Client: A tryptophan beside a proline marks a surface loop on my target, ribonuclease VapC39 from Mycobacterium tuberculosis.

The target sequence is MTALLDVNVLIALGWPNHVHHAAAQRWFTQFSSNGWATTPITEAGYVRISSNRSVMQVSTTPAIAIAQLAAMTSLAGHTFWPDDVPLIVGSAGDRDAVSNHRRVTDCHLIALAARYGGRLVTFDAALADSASAGLVEVL

My starting minibinder, 71 residues long, is MKLRKISYEEFVRLEEKYRKKGRAVVIKGIGLVYIGAYKIVNGIAHALMFVFRTLEYYILLIPVEEFRELD

Backbone model:
Amino acid sequence: MTALLDVNVLIALGWPNHVHHAAAQRWFTQFSSNGWATTPITEAGYVRISSNRSVMQVSTTPAIAIAQLAAMTSLAGHTFWPDDVPLIVGSAGDRDAVSNHRRVTDCHLIALAARYGGRLVTFDAALADSASAGLVEVL
Amino acid sequence: MKLRKISYEEFVRLEEKYRKKGRAVVIKGIGLVYIGAYKIVNGIAHALMFVFRTLEYYILLIPVEEFRELD
């Protein structure tokens, strides 16, 4: 099952000073060969956050973040998933599940994982409580 | 310049002992890397390095003068 890596997992993996780097590194070593994915939303989120010097506590720029993302996606097992699940054509149940404005992107990523027969991998344990069984893996 | 590959566990163990740096830089011949910490022994910097392209960890051995120019 291919794993869509949430932005927080991508950042943890890509930056050794991140508090969750060890967990992300262990997951990637054990499971990335089974397939892992990015999508435009997670790639843009990675670049935006990884280029913020205040957040990352290191010298970084958008060019550095883009180059690092390009290198990560060249590693084995990577697949790019287009962002092709529009919110506006989802079922009424899908729209009801988007109950919190802070969860809109998270719910969309879960929908993408379902469409591509995979799962979303995240550090956000609360997200797993709101998702169908097997669609969210918490690290 | 010389590279010695290490494990993540060794990277963390040494980082606790070495002087913190925390920089992402481009090194000619290696590419984009993160330098976490270093020590200096007899004019040679021993820098803890993570290579973004491979997600691998190394000790970089480099003359201190060249190491300071990476900033």

Consultant: Those are the target's Trp15 and Pro16, with helices nearby completing the site. Nothing here is measured; structures and outcomes are all computed. Each variant is built on and compared with the incumbent, the best design so far, and its edits carry forward only if it displaces that design.

Client: What does asparagine in place of Tyr34, on the binder's third strand, do?

Consultant: Predicted affinity falls. Tyr34 rests against the target's Pro16 and Asn17, and a small amide probably cannot cover that loop. The variant has no reliable pose to confirm this.

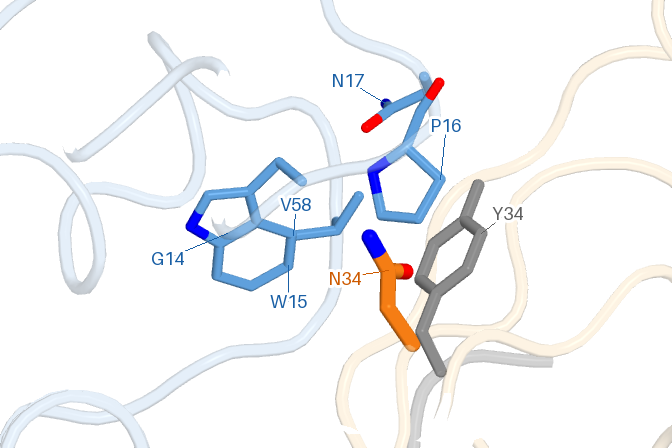
Asparagine (orange) in place of Tyr34 (gray), with target Trp15, Pro16 and Asn17 (blue). Here and below, any dashes link polar atoms that lie close in one sampled model; the text counts only contacts that most of the models share.

Client: And valine in place of Leu55, on the fifth strand?

Consultant: That is expected to reduce affinity sharply. Leu55 reaches a hydrophobic patch formed by the target's Leu13, Phe28 and Leu75. Valine's placement is uncertain, but it may be too short.

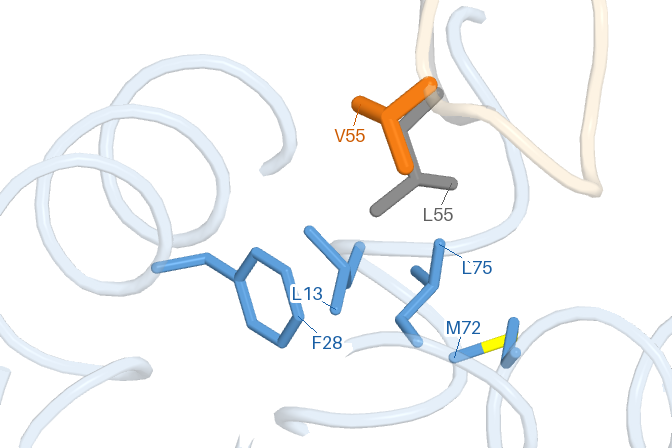
Valine in place of Leu55, overlaid on the incumbent's pose, with target Leu13, Phe28 and Leu75.

Client: Leucine in place of Phe50, on the fourth strand?

Consultant: It is predicted to impair binding. Phe50 lies against the target's Pro16 and His21, whose rings plausibly prefer a flat aromatic partner. Leucine's contacts remain unresolved.

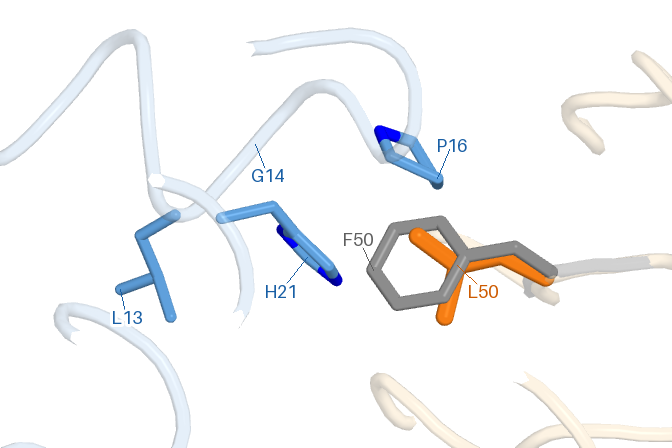
Leucine in place of Phe50, with target Pro16 and His21.

Client: What about glutamate in place of Tyr57, on the fifth strand?

Consultant: Predicted affinity falls steeply. Tyr57 hydrogen-bonds to the target's His21. Glutamate can accept hydrogen bonds but may lack the reach, and no dependable pose emerges.

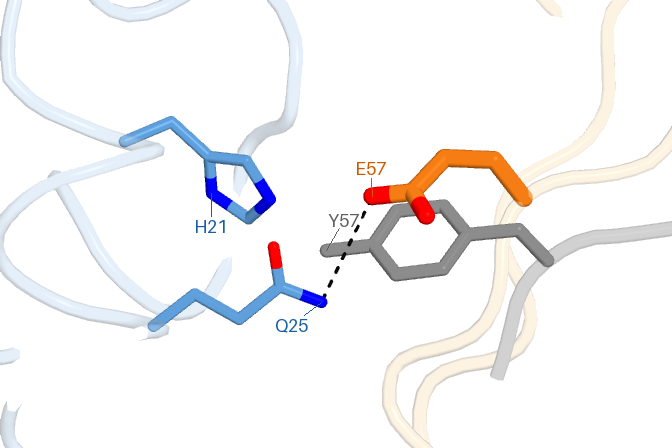
Glutamate in place of Tyr57, with target His21 and Gln25.

Client: Lysine in place of Tyr57, with asparagine in place of Phe11 on the first helix?

Consultant: Together they are expected to reduce affinity greatly. They remove rings that meet the target's His21 and Pro16, respectively. The new arrangement is unclear, and either loss could matter.

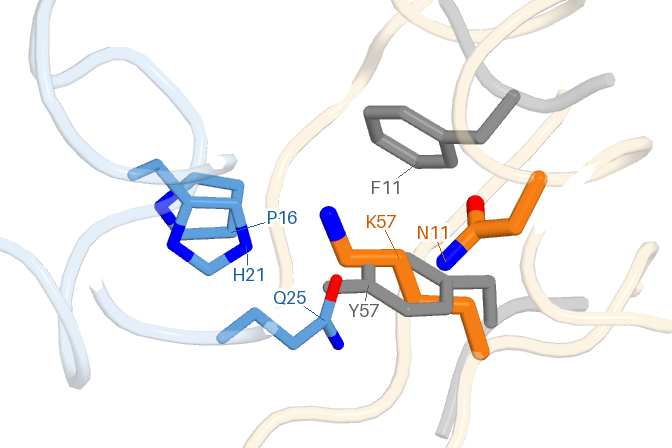
Lysine in place of Tyr57 and asparagine in place of Phe11, with target Pro16 and His21.

Client: Glutamate in place of Arg53, in a binder loop?

Consultant: Predicted affinity is about level, so the incumbent stays. Arg53 leans on the target's Ala71, while glutamate only grazes Ala71 and Leu75. Binder Ala24 and Leu32 also lose contact with target Trp15 and Ile64, respectively. Charge here seems to matter little.

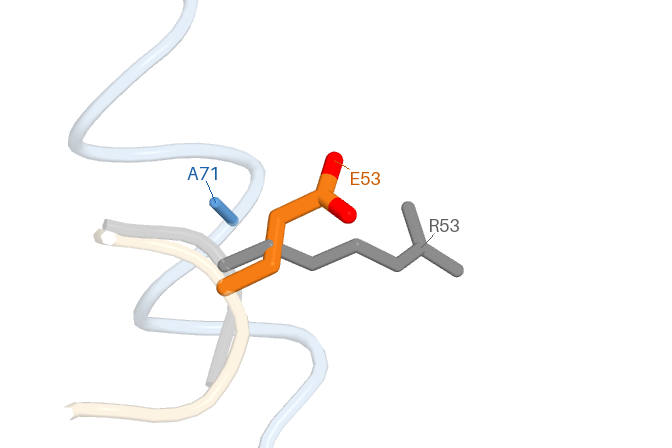
Glutamate in place of Arg53, with target Ala71.

Client: Threonine in place of Arg23, on the second strand, plus isoleucine in place of Tyr34?

Consultant: The pair is predicted to impair binding, and its pose is uncertain. Arg23 only brushes the target's Ser59, so losing tyrosine's cover of target Pro16 and Asn17 is the likelier cause, though unproven.

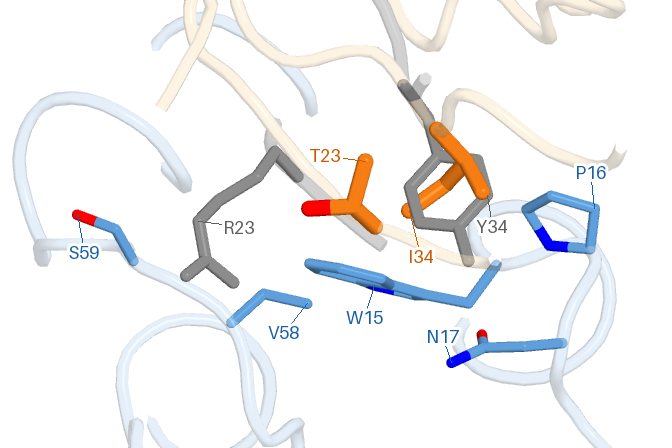
Isoleucine in place of Tyr34 and threonine in place of Arg23, with target Pro16, Asn17 and Ser59.

Client: Threonine in place of Tyr34, alone?

Consultant: Predicted affinity falls, with no trustworthy pose. Threonine keeps a hydroxyl, but that apparently cannot replace a ring lying against the target's Pro16 and Asn17.

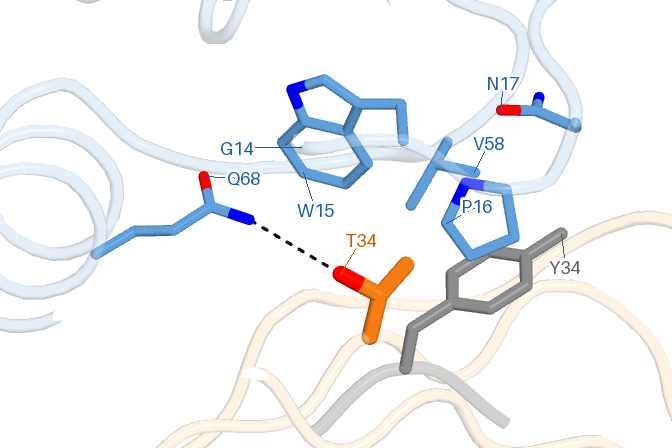
Threonine in place of Tyr34, with target Trp15, Pro16 and Asn17.

Client: Leucine in place of Arg23?

Consultant: This is expected to enhance affinity, and the variant becomes the incumbent. A glancing contact with the target's Ser59 gives way to one with Val58. A nonpolar neighbor may suit that valine, but such faint contacts hardly explain the gain.

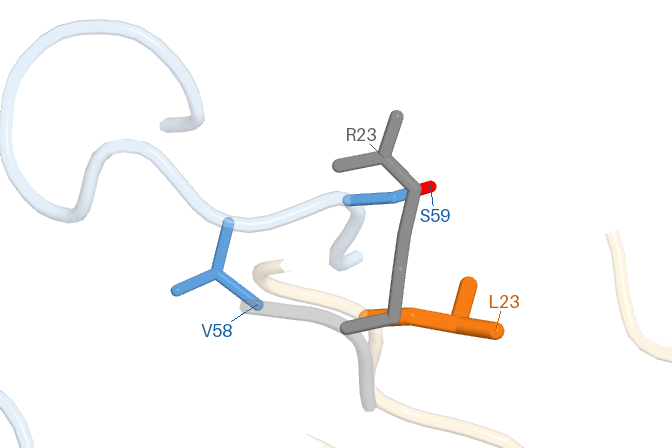
Leucine in place of Arg23, with target Val58 and Ser59.

Client: Tryptophan in place of Gly22, on the second strand, with phenylalanine in place of Tyr34?

Consultant: Predicted affinity falls a long way. In the incumbent, Gly22 skims the target's Val58 and Ser59, while Tyr34 now meets target Trp15, Pro16, Asn17 and Val58. Added bulk or the missing hydroxyl could be responsible; the variant cannot be placed reliably.

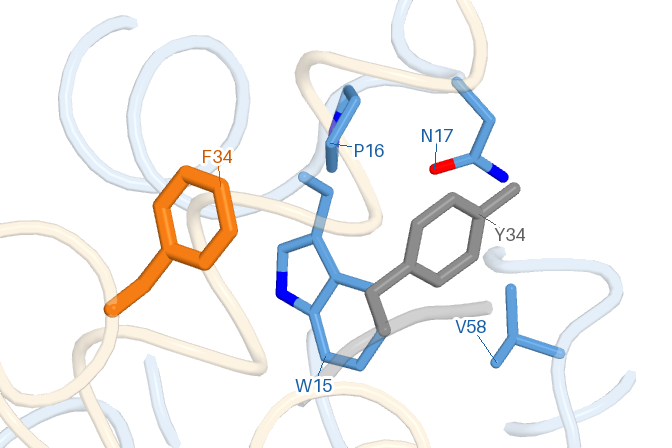
Phenylalanine in place of Tyr34, overlaid on the incumbent's pose, with target Trp15, Pro16 and Val58.

Client: Phenylalanine in place of Tyr34 again, with tyrosine in place of Phe50?

Consultant: That is predicted to impair binding severely, leaving the pose unsettled. Both rings border the target's Pro16, and one loses a hydroxyl as the other gains one. This region may be particular about polar groups, but neither edit is isolated.

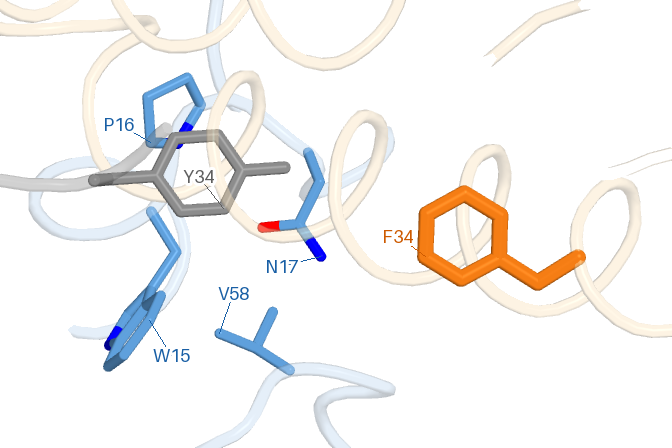
Phenylalanine in place of Tyr34, overlaid on the incumbent's pose, with target Pro16 and Asn17.

Client: Histidine in place of Phe52, in a binder loop?

Consultant: Predicted affinity rises greatly, making this the incumbent. Phe52 meets only the target's Gln68. Histidine keeps that contact, adds target Gly14 and Met72, and hydrogen-bonds to Gly14's backbone. Binder Leu55 also gains Met72. The smaller, polar ring probably satisfies a backbone group that phenylalanine cannot.

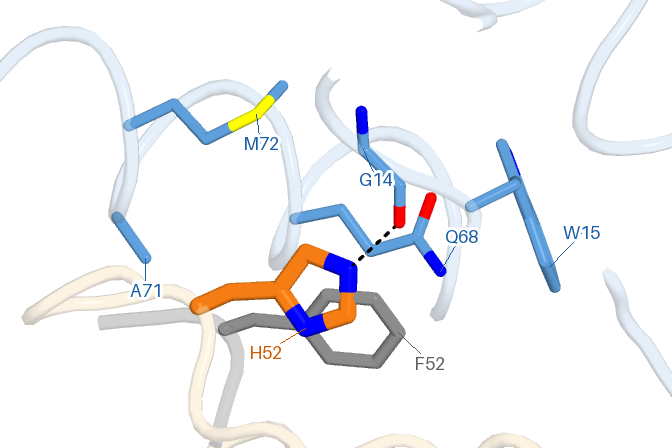
Histidine in place of Phe52, with target Gly14, Gln68 and Met72.

Client: Proline in place of Gly22?

Consultant: Expect a large reduction in affinity. Gly22 sits at the fringe of the target's Val58 and Ser59. Proline restricts the backbone and may distort the strand, though its contacts cannot be assigned.

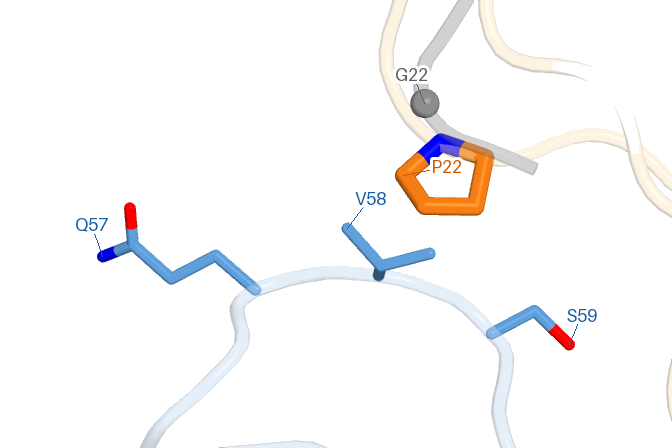
Proline in place of Gly22, overlaid on the incumbent's pose, with target Val58 and Ser59.

Client: Leucine in place of Phe11?

Consultant: Predicted affinity hardly moves, and the incumbent stands. Phe11 touches the target's Pro16, whereas leucine holds no consistent contact, suggesting that this interaction contributes little.

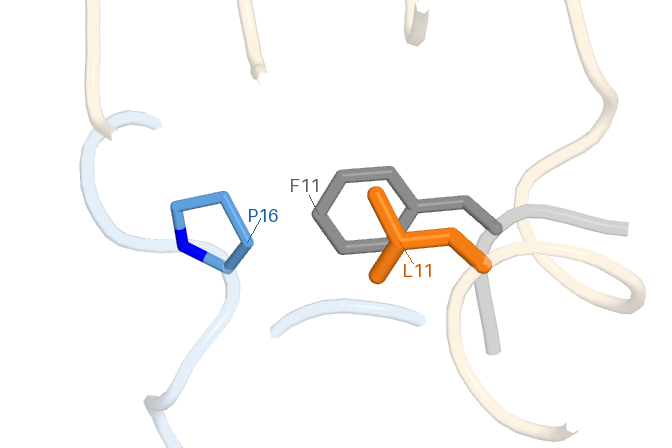
Leucine in place of Phe11, with target Pro16.

Client: And valine in place of Phe11?

Consultant: Binding is predicted to stay much the same, so the edit is set aside. Valine also lets go of the target's Pro16, which binder Tyr34 and Phe50 perhaps cover well enough.

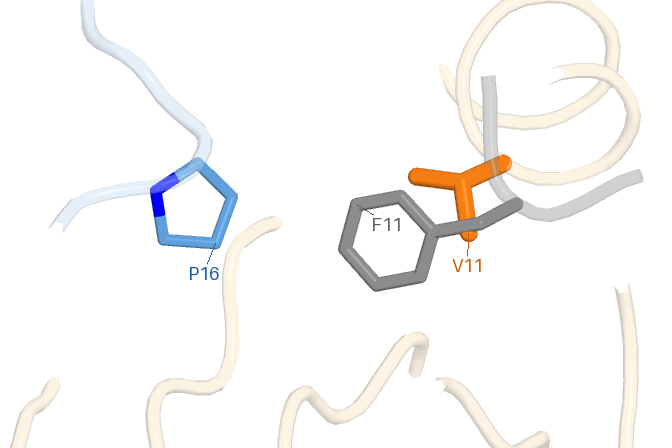
Valine in place of Phe11, with target Pro16.

Client: Isoleucine in place of Ala24 and histidine in place of Leu32, on the second and third strands?

Consultant: They are expected to reduce affinity. Isoleucine keeps the target's Trp15 and adds Ile64, but histidine retains only Ala67 of leucine's target partners Ile64, Ala67 and Gln68. Binder Leu55 also loses target Met72. Poorer packing along that helix may outweigh the addition.

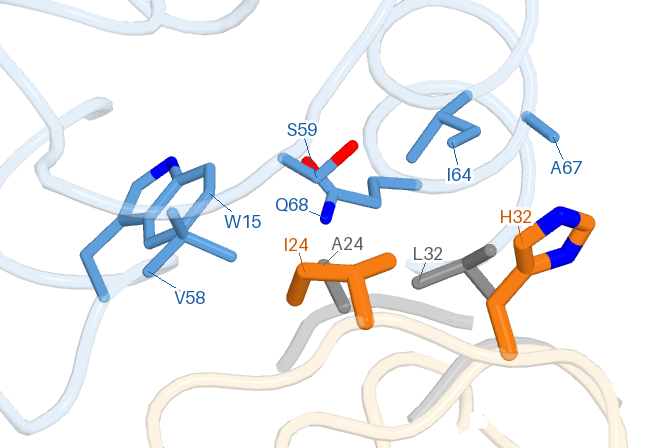
Isoleucine in place of Ala24 and histidine in place of Leu32, with target Trp15, Ile64 and Ala67.

Client: Arginine in place of Ala24, with isoleucine in place of Leu55?

Consultant: Predicted affinity falls heavily, and no clear pose results. Arginine may crowd the target's Trp15, where alanine fits, or isoleucine's branching may misfit leucine's patch of target Leu13, Phe28, Met72 and Leu75.

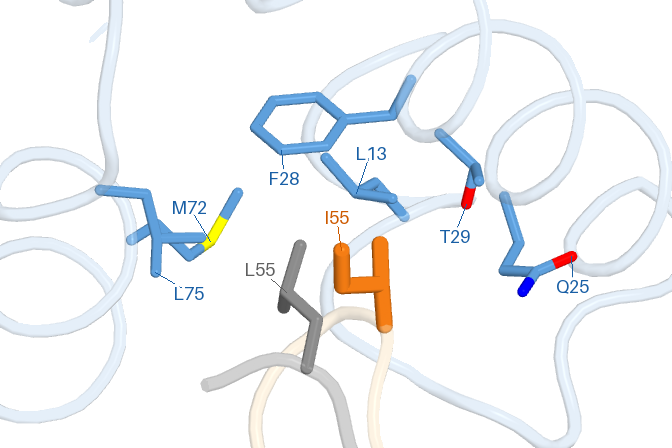
Isoleucine in place of Leu55, with target Leu13, Phe28, Met72 and Leu75.

Client: Tyrosine in place of Phe11, with proline in place of Leu32?

Consultant: The pair is predicted to improve binding, and both edits enter the incumbent. Tyrosine keeps the target's Pro16, while proline trades target Ile64 for Ala71, retaining Ala67 and Gln68. Its compact ring may suit that helix, but the credit cannot be divided.

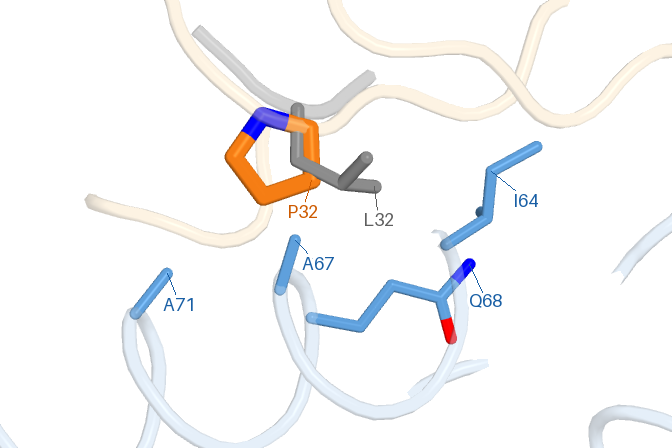
Proline in place of Leu32, with target Ile64, Ala67, Gln68 and Ala71.

Client: Glutamate in place of Gly22, with leucine in place of Pro32?

Consultant: Predicted affinity falls. Glutamate merely grazes the target's Asn17, Gln57 and Val58, where glycine skims Val58 and Ser59. Leucine keeps target Ala67 and Gln68 but loses Ala71. That fits a preference for proline, although glutamate could also be responsible.

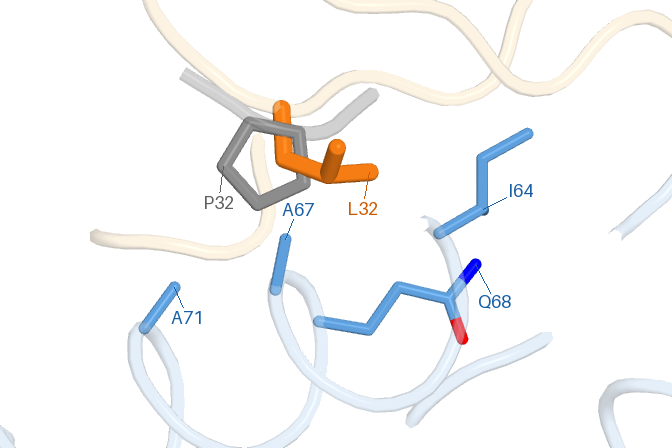
Leucine in place of Pro32, with target Ala67, Gln68 and Ala71.

Client: Which design comes out best overall?

Consultant: The one carrying Tyr11, Leu23, Pro32 and His52, with a confidently modelled interface and predicted affinity far above the start: MKLRKISYEEYVRLEEKYRKKGLAVVIKGIGPVYIGAYKIVNGIAHALMFVHRTLEYYILLIPVEEFRELD

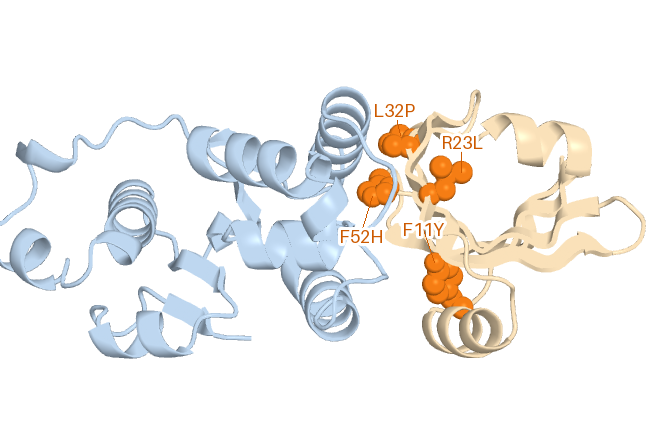
The final complex, with the target pale blue, the binder pale orange and side chains that differ from the start as orange spheres.

Client: So what does this target want from a binder?

Consultant: The predictions favor binder His52 bonding to the target's Gly14 backbone, Leu55 filling the hydrophobic patch around target Phe28, and Tyr57 bonding to target His21. They also favor the aromatic rings of binder Tyr34 and Phe50 against the target's Pro16 loop.

On the binder, Gly22, Ala24 and Pro32 seem best kept compact, though that evidence comes mostly from paired edits. Ala24 rests on target Trp15 and shares a backbone hydrogen bond with target Ser59. Binder Tyr8 meets target His21 and Ala22 but is never varied, while positions 11 and 53 tolerate some change and position 23 favors leucine over arginine.

The predictions argue against shortening the binder's Leu55, putting a charge at 57, removing the rings at 34 or 50, or placing proline at 22.